Minibinder designs against a HicB family antitoxin

The target is a type II toxin-antitoxin system HicB family antitoxin from Coriobacteriia.

Target sequence: MSRYIYEVVLTPDEDQPGFFNVTVPELDGCYTFGDGMTEALNMADDALKTFVAALLKFGDPIPEPTFGHKAPEGGMVIALSFETDASYIVDEVSPSEAAEMLGVSRPRVSHLIRDGILNAQKVAGETRITIDSIEAYLASPRKPGRPSKVSQEA

Starting binder: MRRAARFAARALRENEGPFIVRARDGRQVVVRPETATLETDADGEPVLRYRRVTDDGTTQDAEVELA

Predicted starting complex, target first:
């Protein structure tokens, strides 16, 4: 994990009073927004961590920061320092997607979650399953129909 | 059109590199424009379909409901 810094530019939204749009001059695709300054900055932090994590994951160049950007009228320029690495992006899927990837039924996916074989959590009332646990399950040797001894699992 | 959908539409037209979108569940994800299509579901709500690269280097179809 490494530390980065970029200036973010908060621009008042033209249509929704109190909203701010957030852009990052060095990172063209790193855009977000928030209702009020606090939400906009919290979203900017997460967006920066996510965007830089993606650059790291795919070996893309990470631009050098620049400073002294001009604040827009009614807006703000704030330098955000943050830590991130490629692991900040956690790939997760729905139970239906997991069933498709595994070639099994939805009830079987639920069984695998209950047994701790798939790693899952609820987000806003929806179950989300880590792709890492699905890939680990698919890569594991399995013995159909018999309990395995610990020394035979692998 | 939802705000994330307007930004996604512009980012797809420009096709200049990866971009962030905010999902309705509050998460922010990175999308590569060359893999993505902006669609509407049966209720008329914006959905972005795209492909992501998993940690082992394989690709997988993904979708996100846009905020």
């Amino acid at each position: 994990m490494s530390r980065y810094i970029y200036e973010v530019v908060l621009t008042p939204d033209e249509d929704q009073p109190g909203f701010f749009n957030v852009t990052v001059p060095e990172l063209d695709g790193c855009y977000t927004f928030g209702d009020g300054m606090t939400e906009a900055l919290n979203m900017a932090d997460d967006a920066l961590k996510t965007f830089v994590a993606a650059l790291l994951k795919f070996g893309d160049p990470i631009p050098e920061p620049t400073f002294g950007h001009k604040a827009p009228e009614g807006g703000m320029v704030i330098a955000l320092s943050f830590e991130t690495d490629a692991s900040y992006i956690v790939d997760e899927v729905s139970p239906s997607e997991a069933a498709e990837m595994l070639g099994v039924s939805r009830p079987r996916v639920s069984h695998l979650i209950r047994d701790g074989i798939l790693n899952a959590q609820k987000v806003a009332g929806e179950t989300r399953i880590t792709i890492d646990s699905i890939e680990a399950y698919l890569a594991s040797p399995r013995k159909p129909g018999r309990p395995s001894k610990v020394s035979q699992e692998a | 059109m939802r705000r994330a959908a307007r930004f996604a539409a512009r980012a797809l037209r420009e096709n200049e590199g990866p971009f962030i979108v905010r999902a309705r569940d509050g998460r922010q994800v990175v999308v590569r424009p060359e893999t993505a299509t902006l669609e509407t579901d049966a209720d008329g709500e914006p959905v972005l379909r795209y492909r992501r690269v998993t940690d082992d280097g394989t690709t997988q179809d993904a979708e996100v409901e846009l905020a």

All structures and binding changes here are computer predictions, not laboratory measurements.

Design 1 changes the starting binder, which serves as the reference, by Arg32 to Leu and Asp61 to Lys. Arg32, in a loop, only grazes target Asp60, and Asp61 makes no lasting contact. The pair is predicted to be tolerated, with no clear gain, and the reference stays. Leu32 rests against target Phe58, but binder Val30 loses target Thr50, so the packing changes may cancel.

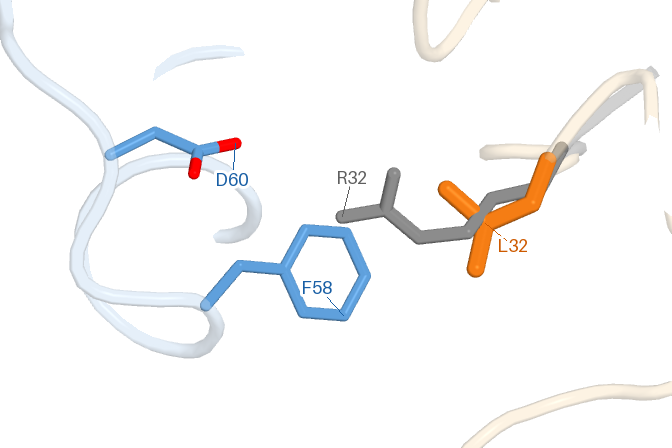
Arg32 to Leu near target Phe58 and Asp60, with the old side chain gray, the new one orange and target residues blue. The close-ups each come from a single predicted structure, whose polar contacts are dashed; some don't hold up in repeat predictions, and the text doesn't count them.

Design 2 combines Phe7 to Tyr, Thr40 to Arg and Glu63 to Arg. Phe7, in the first helix, lies against target Tyr31, while the other two sit on strands without stable target contacts. Predicted affinity is higher, and all three substitutions enter the reference. Tyr7 keeps the aromatic contact, Arg40 has no partner, and Arg63 forms a salt bridge with target Glu100. Replacing an acid with a base near that glutamate is a plausible source of the gain, though it is not tested alone.

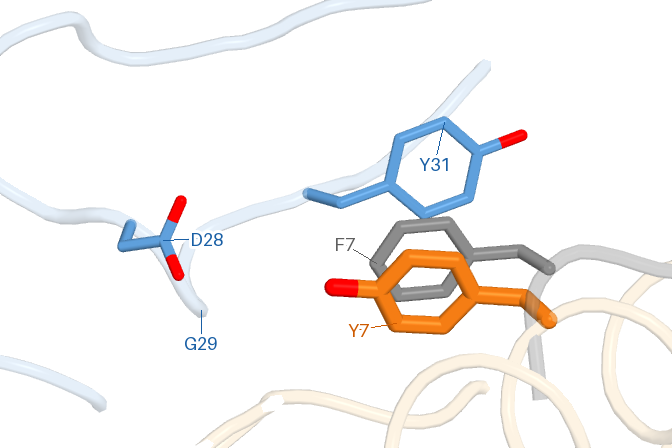
Phe7 to Tyr beside target Asp28, Gly29 and Tyr31.

Design 3 makes Pro18 to Arg and Phe19 to Tyr. Loop residue Pro18 touches target Phe51, and Phe19, on the first strand, touches target Gly29. The substitutions are expected to hurt badly. Both contacts survive and Arg18 pairs with target Asp60, but the binder shifts, and its Arg32 loses target Phe58 and Asp60. Proline's rigidity may help hold this loop in position.

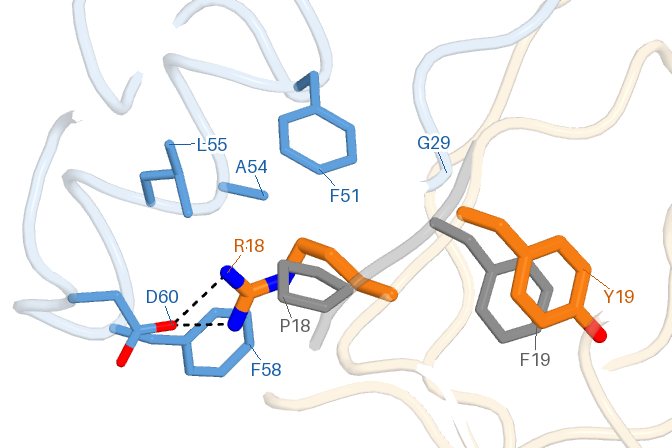
Pro18 to Arg and Phe19 to Tyr, with target Gly29, Phe51 and Asp60.

Design 4 carries Tyr7 to Val, Arg27 to Ala and Val30 to Ile. Tyr7 contacts target Tyr31, and on the second strand Arg27 lies against target Arg128, despite their like charges, while Val30 meets target Ala54. Predicted affinity is lower. Val7 still reaches target Tyr31 and Ile30 adds target Thr50 and Phe51, but Ala27 has no partner. The smaller side chains at 7 and 27 may give up more than isoleucine adds.

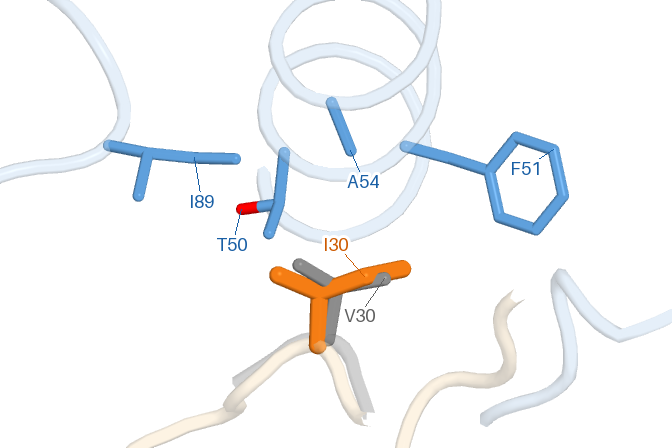
Val30 to Ile among target Thr50, Phe51 and Ala54.

In design 5 the substitutions are Asp25 to Gln, Arg27 to Tyr and Gln28 to Asp. Loop residue Asp25 touches target Glu126, and Arg27 touches target Arg128. Gln28 hydrogen bonds to target Thr32, Asp46 and the Met43 backbone. The set is predicted to be very damaging. Gln25 and Tyr27 disengage, and Asp28 only brushes target Thr32 and Met43. Aspartate is shorter and lacks the amide's donor group, which probably explains the missing hydrogen bonds.

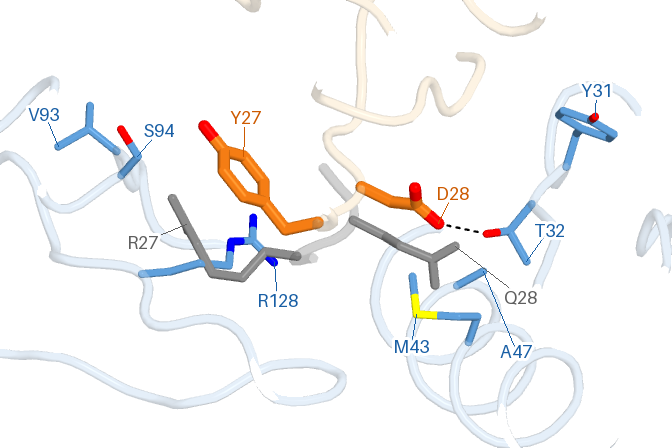
Gln28 to Asp and Arg27 to Tyr, with target Thr32, Met43 and Arg128.

Design 6 brings together Pro18 to Leu, Val29 to Ala and Arg52 to Gly. Pro18 meets target Phe51, Val29 has no regular partner, and Arg52, on the fourth strand, leans on target Ile131. A large drop in affinity is predicted. Leu18 spreads over target Phe51, Ala54 and Phe58, but Gly52 has no contact and binder Gln60 loses its hydrogen bond to target Glu135. Glycine and alanine favor strands less than the residues they replace, so the binder's sheet may loosen.

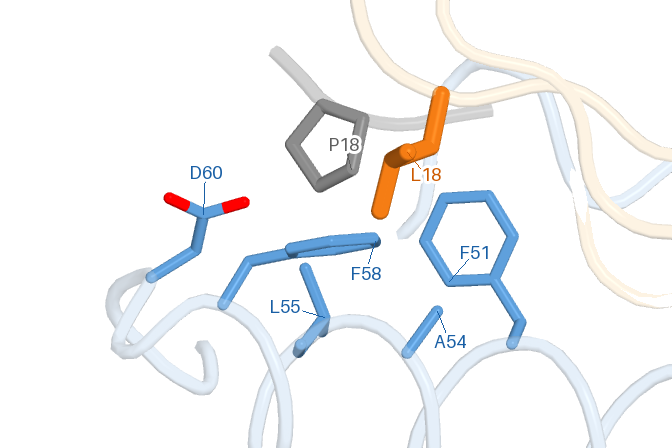
Pro18 to Leu near target Phe51, Ala54 and Phe58.

Design 7 makes Arg27 to Lys, Val30 to Glu and Arg52 to Gln, at residues that touch target Arg128, Ala54 and Ile131, respectively. These are expected to reduce affinity sharply. The model cannot place the binder reliably, so no new contacts can be read. One possible cause is the charge that Glu30 would bring to a largely nonpolar face of a target helix.

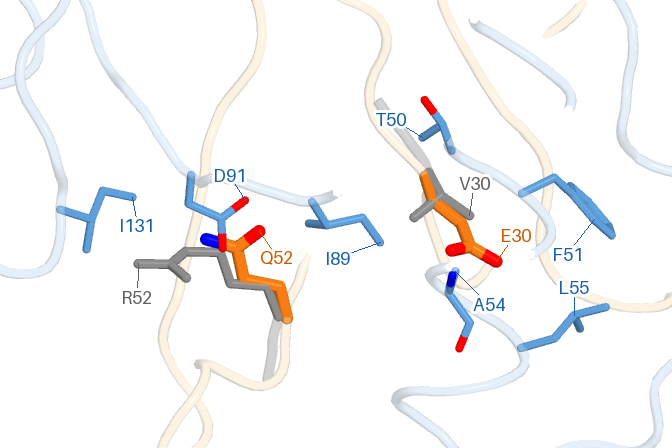
Val30 to Glu and Arg52 to Gln, with the variant overlaid on the earlier pose near target Phe51, Ala54 and Ile131.

Design 8 pairs Phe19 to Leu with Gln28 to Leu. Phe19 covers target Gly29, and Gln28 hydrogen bonds to target Thr32, Met43 and Asp46. The change is expected to hurt. Leu19 hardly reaches the glycine, while Leu28 nestles against target Met43, Asp46 and Ala47 without hydrogen bonding. Nonpolar packing seems a poor replacement for the amide, though the weakened contact at 19 may contribute.

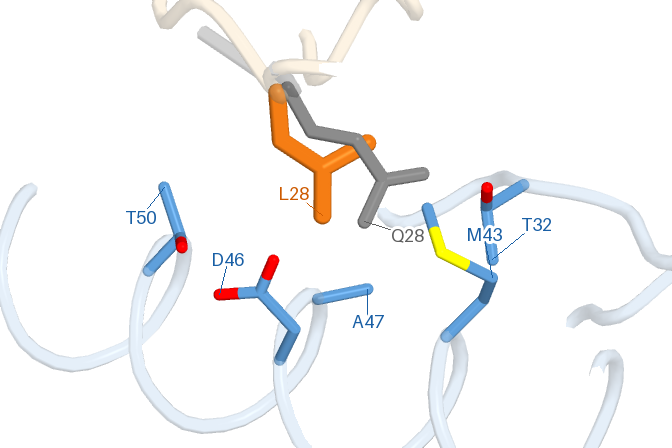
Gln28 to Leu among target Thr32, Met43, Asp46 and Ala47.

Design 9 has Arg22 to Glu, Val29 to Ala and Gln60 to Val. Arg22, on the first strand, hydrogen bonds to target Thr32 and the Phe33 backbone and lies along target Phe33 and Met43. Val29 has no partner, and Gln60, on the fifth strand, bonds to target Glu135. Predicted affinity is much lower. Glu22 keeps target Thr32 and the Phe33 packing but loses the backbone bond and Met43, and Val60 touches target Glu97 instead of Glu135. Binder Gln28 also loses target Thr32 and Met43, suggesting that an acid at 22 disturbs the neighboring polar contacts.

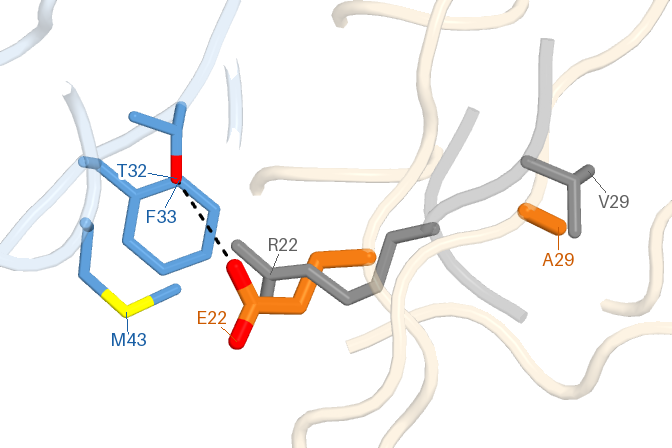
Arg22 to Glu and Val29 to Ala, with target Thr32, Phe33 and Met43.

Design 10 substitutes Phe19 to Glu and Arg22 to Ala. The original residues contact target Gly29 and target Thr32, Phe33 and Met43, respectively. This is predicted to be highly damaging. The binder adopts a different pose, with Glu19 forming a salt bridge to target Arg3 and a backbone hydrogen bond to target Ser81, and Ala22 out of contact. Removing both large side chains probably leaves too little to anchor the first strand.

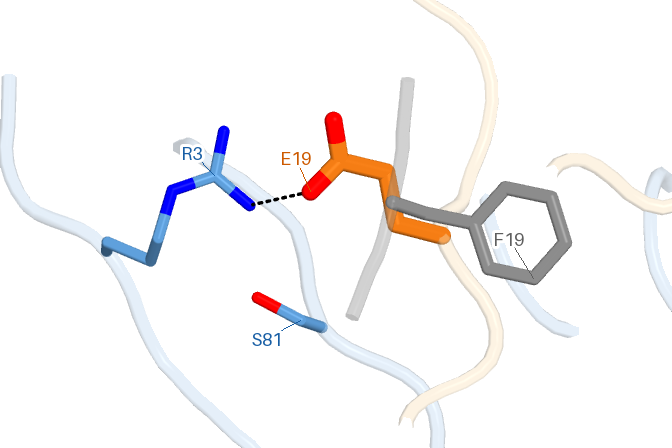
Phe19 to Glu, with the old binder overlaid on the new pose near target Arg3 and Ser81.

Design 11 introduces Gln28 to Arg and Val29 to Leu. Gln28 links target Thr32, Met43 and Asp46, while Val29 makes no stable contact. Affinity is predicted to be lower. Arg28 keeps target Thr32 and forms a salt bridge with target Asp46, but it loses Met43, and binder Arg22 loses its hydrogen bonds to target Thr32 and Phe33. Leu29 has no partner. The longer arginine may crowd a site that glutamine fits.

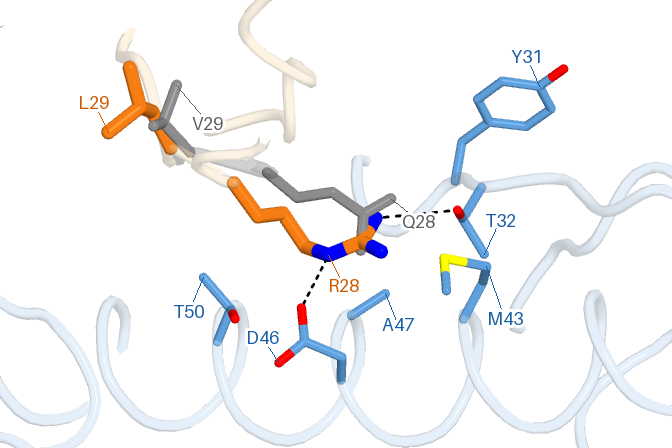
Gln28 to Arg and Val29 to Leu, with target Thr32, Met43 and Asp46.

Design 12 makes Arg27 to Glu and Gln28 to Glu. Arg27 sits against target Arg128, and Gln28 bonds to target Thr32, Met43 and Asp46. The two are expected to reduce affinity greatly. Glu27 gains a salt bridge with target Arg128. Glu28 keeps target Thr32 and bonds to the target Ala47 backbone, but its charge lies close to target Asp46. That repulsion, in place of a hydrogen bond, may outweigh the new bridge.

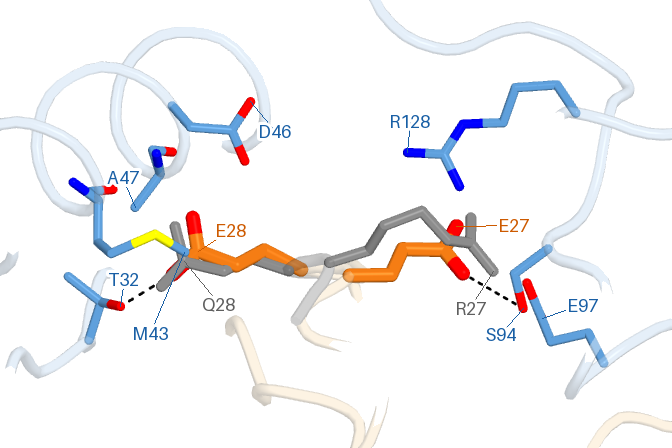
Gln28 to Glu and Arg27 to Glu, with target Thr32, Asp46 and Arg128.

Design 13 combines Arg3 to Pro and Ile20 to Leu. Arg3, in the first helix, forms a salt bridge with target Asp13, bonds to target Gln16 and Asn21, and touches target Phe33. Ile20 makes a backbone hydrogen bond with target Gly29 and contacts target Thr50 and Phe51. The pair is expected to enhance affinity and is carried into the reference. Pro3 keeps only target Phe33, but binder Arg6 takes over target Asp13, and binder Arg22 gains a salt bridge with target Glu39. Leu20 retains the backbone bond and settles on target Ala47 and Thr50. Leucine may fit better, or proline may suit the start of the helix, and the two effects cannot be separated.

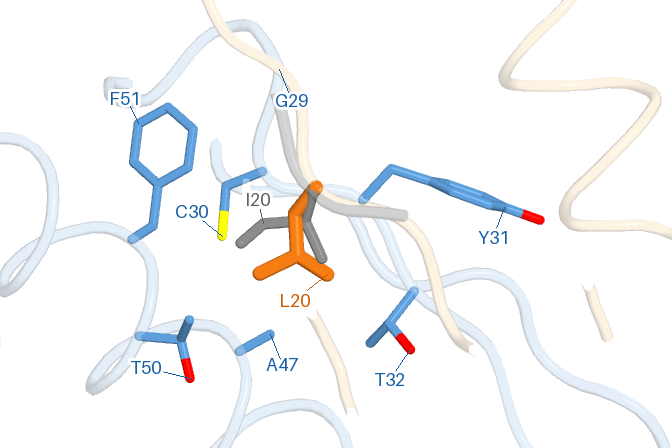
Ile20 to Leu beside target Gly29, Ala47, Thr50 and Phe51.

Design 14 makes Tyr7 to Phe and Thr37 to Arg. Tyr7 lies on target Tyr31, and Thr37, on the third strand, has no partner. The change is predicted to be advantageous, and this becomes the reference. Phe7 touches target Gly29 as well as Tyr31, and binder Val30 gains target Phe58. Arg37 makes no lasting contact, so any effect it has is probably indirect. The return to phenylalanine suggests that the hydroxyl added in design 2 is unnecessary.

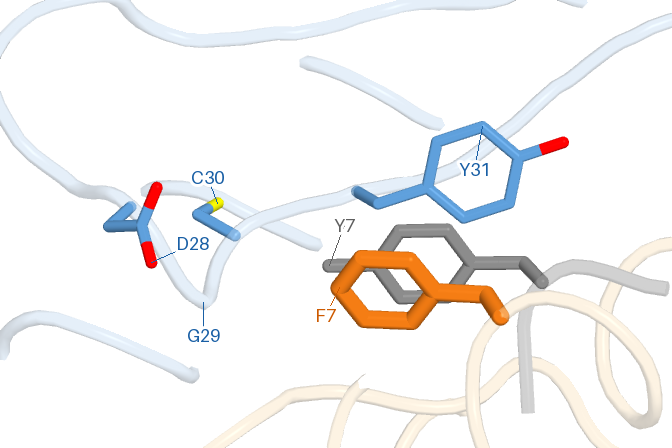
Tyr7 to Phe beside target Gly29 and Tyr31.

Design 15 has Arg27 to Glu and Val30 to Leu. Arg27 now bonds to the backbone of target Glu92 besides touching target Arg128, and Val30 contacts target Thr50, Phe51, Ala54 and Phe58. Predicted affinity is far lower. Glu27 finds no partner, and Leu30 retains only target Phe51 and Ala54. Compact valine may match this patch better, and reversing the charge at 27 brings no salt bridge this time.

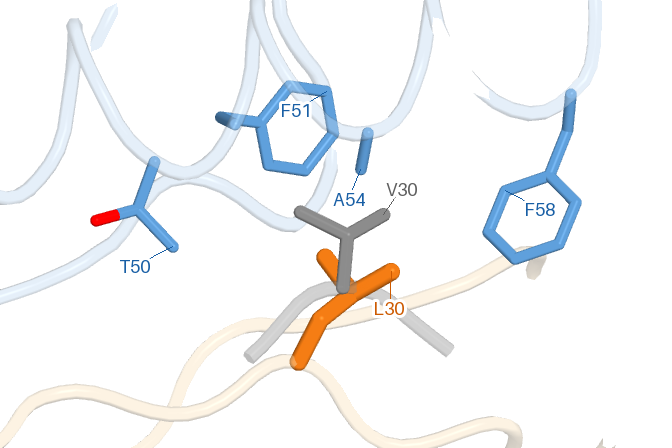
Val30 to Leu among target Thr50, Phe51, Ala54 and Phe58.

Design 16 carries Arg22 to Gly and Arg63 to Glu. Arg22 engages target Phe33, Glu39 and Met43, and Arg63 engages target Ser96, Glu97 and Glu100. The substitutions are expected to hurt severely. Neither new residue holds a contact, and binder Arg49 also loses its salt bridge to target Glu100. Losing positive charge at two acidic sites is a likely cause, and glycine may also weaken the strand.

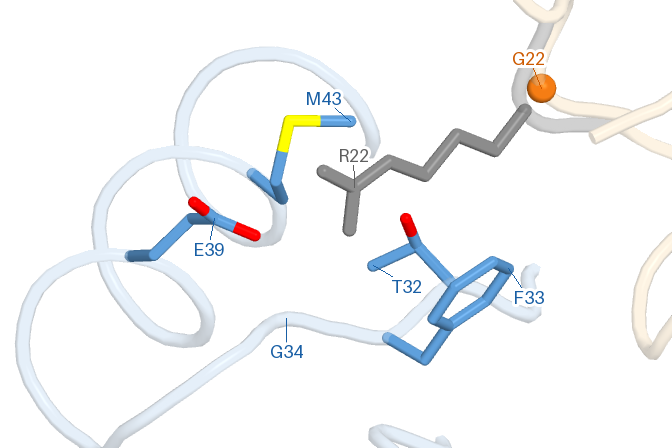
Arg22 to Gly near target Phe33, Glu39 and Met43.

Design 17 makes Arg22 to Tyr and Glu65 to Gln. Arg22 bridges to target Glu39, bonds to the target Phe33 backbone and lies on Phe33 and Met43, while Glu65, on the fifth strand, hydrogen bonds to target Ser96. Affinity is predicted to be much lower. The binder shifts, Gln65 disengages, and Tyr22 keeps the packing but neither polar interaction. Bulk alone appears insufficient at 22, although the loss at 65 may share the cost.

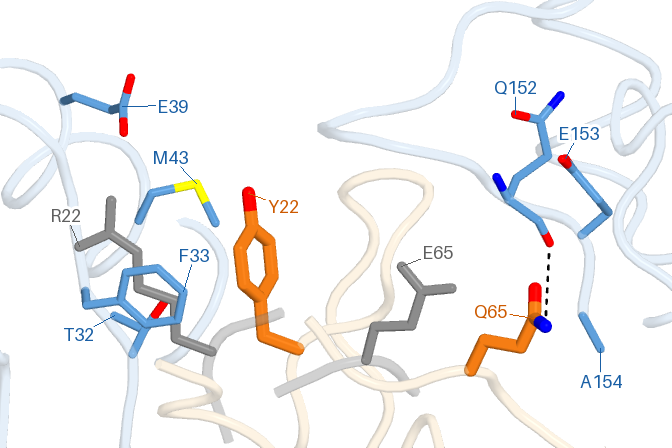
Arg22 to Tyr and Glu65 to Gln, with target Phe33, Glu39 and Met43.

Design 18 combines Phe19 to Tyr, Asp25 to Glu and Gln28 to Val. Phe19 touches target Gly29, Asp25 touches target Glu126, and Gln28 bonds to target Thr32, Met43 and Asp46. The set is predicted to be strongly damaging. Tyr19 keeps its contact, Glu25 has none, and Val28 reaches only target Thr50, which binder Val30 loses along with target Phe51. The missing glutamine hydrogen bonds are again a likely cause.

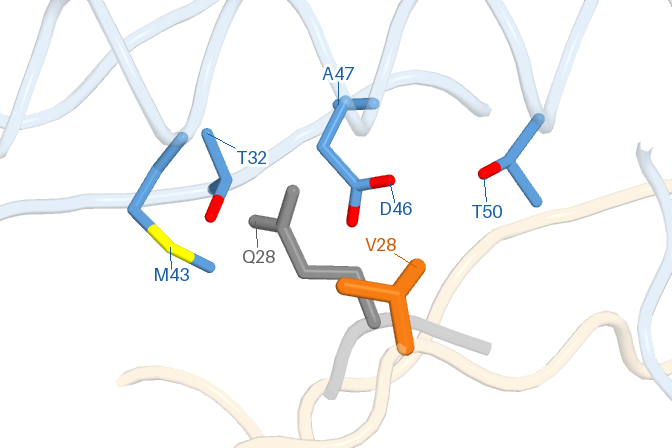
Gln28 to Val near target Thr32, Met43, Asp46 and Thr50.

The best overall is design 14, with a confidently modelled interface and much higher predicted affinity than the start. It carries Arg3 to Pro, Ile20 to Leu, Thr37 to Arg, Thr40 to Arg and Glu63 to Arg.

Its sequence is: MRPAARFAARALRENEGPFLVRARDGRQVVVRPETARLERDADGEPVLRYRRVTDDGTTQDARVELA

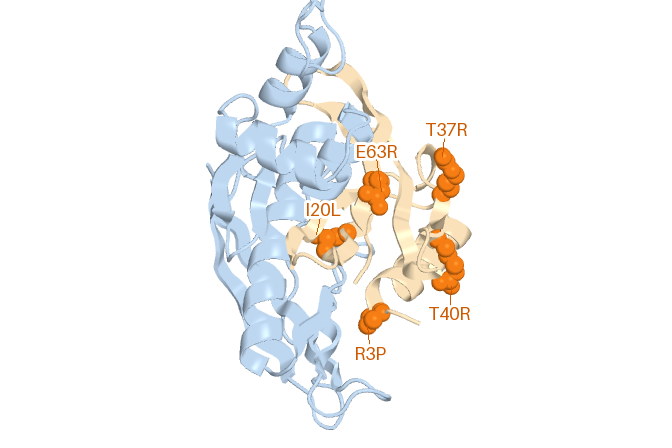
The whole final complex, with the target pale blue, the binder pale orange and side chains that differ from the start as orange spheres.

The predictions favor a binder whose first two strands combine nonpolar packing with specific polar contacts, though every design changes several residues and single-position preferences remain inferences. Leu20 and a compact Val30 cover target Ala47, Thr50, Phe51, Ala54 and Phe58, with Pro18 alongside. Phe7 and Phe19 supply rings near target Gly29 and, for Phe7, Tyr31. Position 22 favors arginine, which both packs on target Phe33 and Met43 and pairs with target Glu39. Position 28 favors a neutral glutamine that bonds to target Thr32, Asp46 and the Met43 backbone. Binder arginines at 49, 52 and 63 suit target Glu97 and Glu100, and Arg27 is best kept despite the nearby target Arg128.

The predictions argue against acids at binder positions 22, 28, 30 and 63, glycine in the strands, and nonpolar replacements for Gln28. A new salt bridge or wider packing does not by itself raise predicted affinity when existing contacts are lost along the way.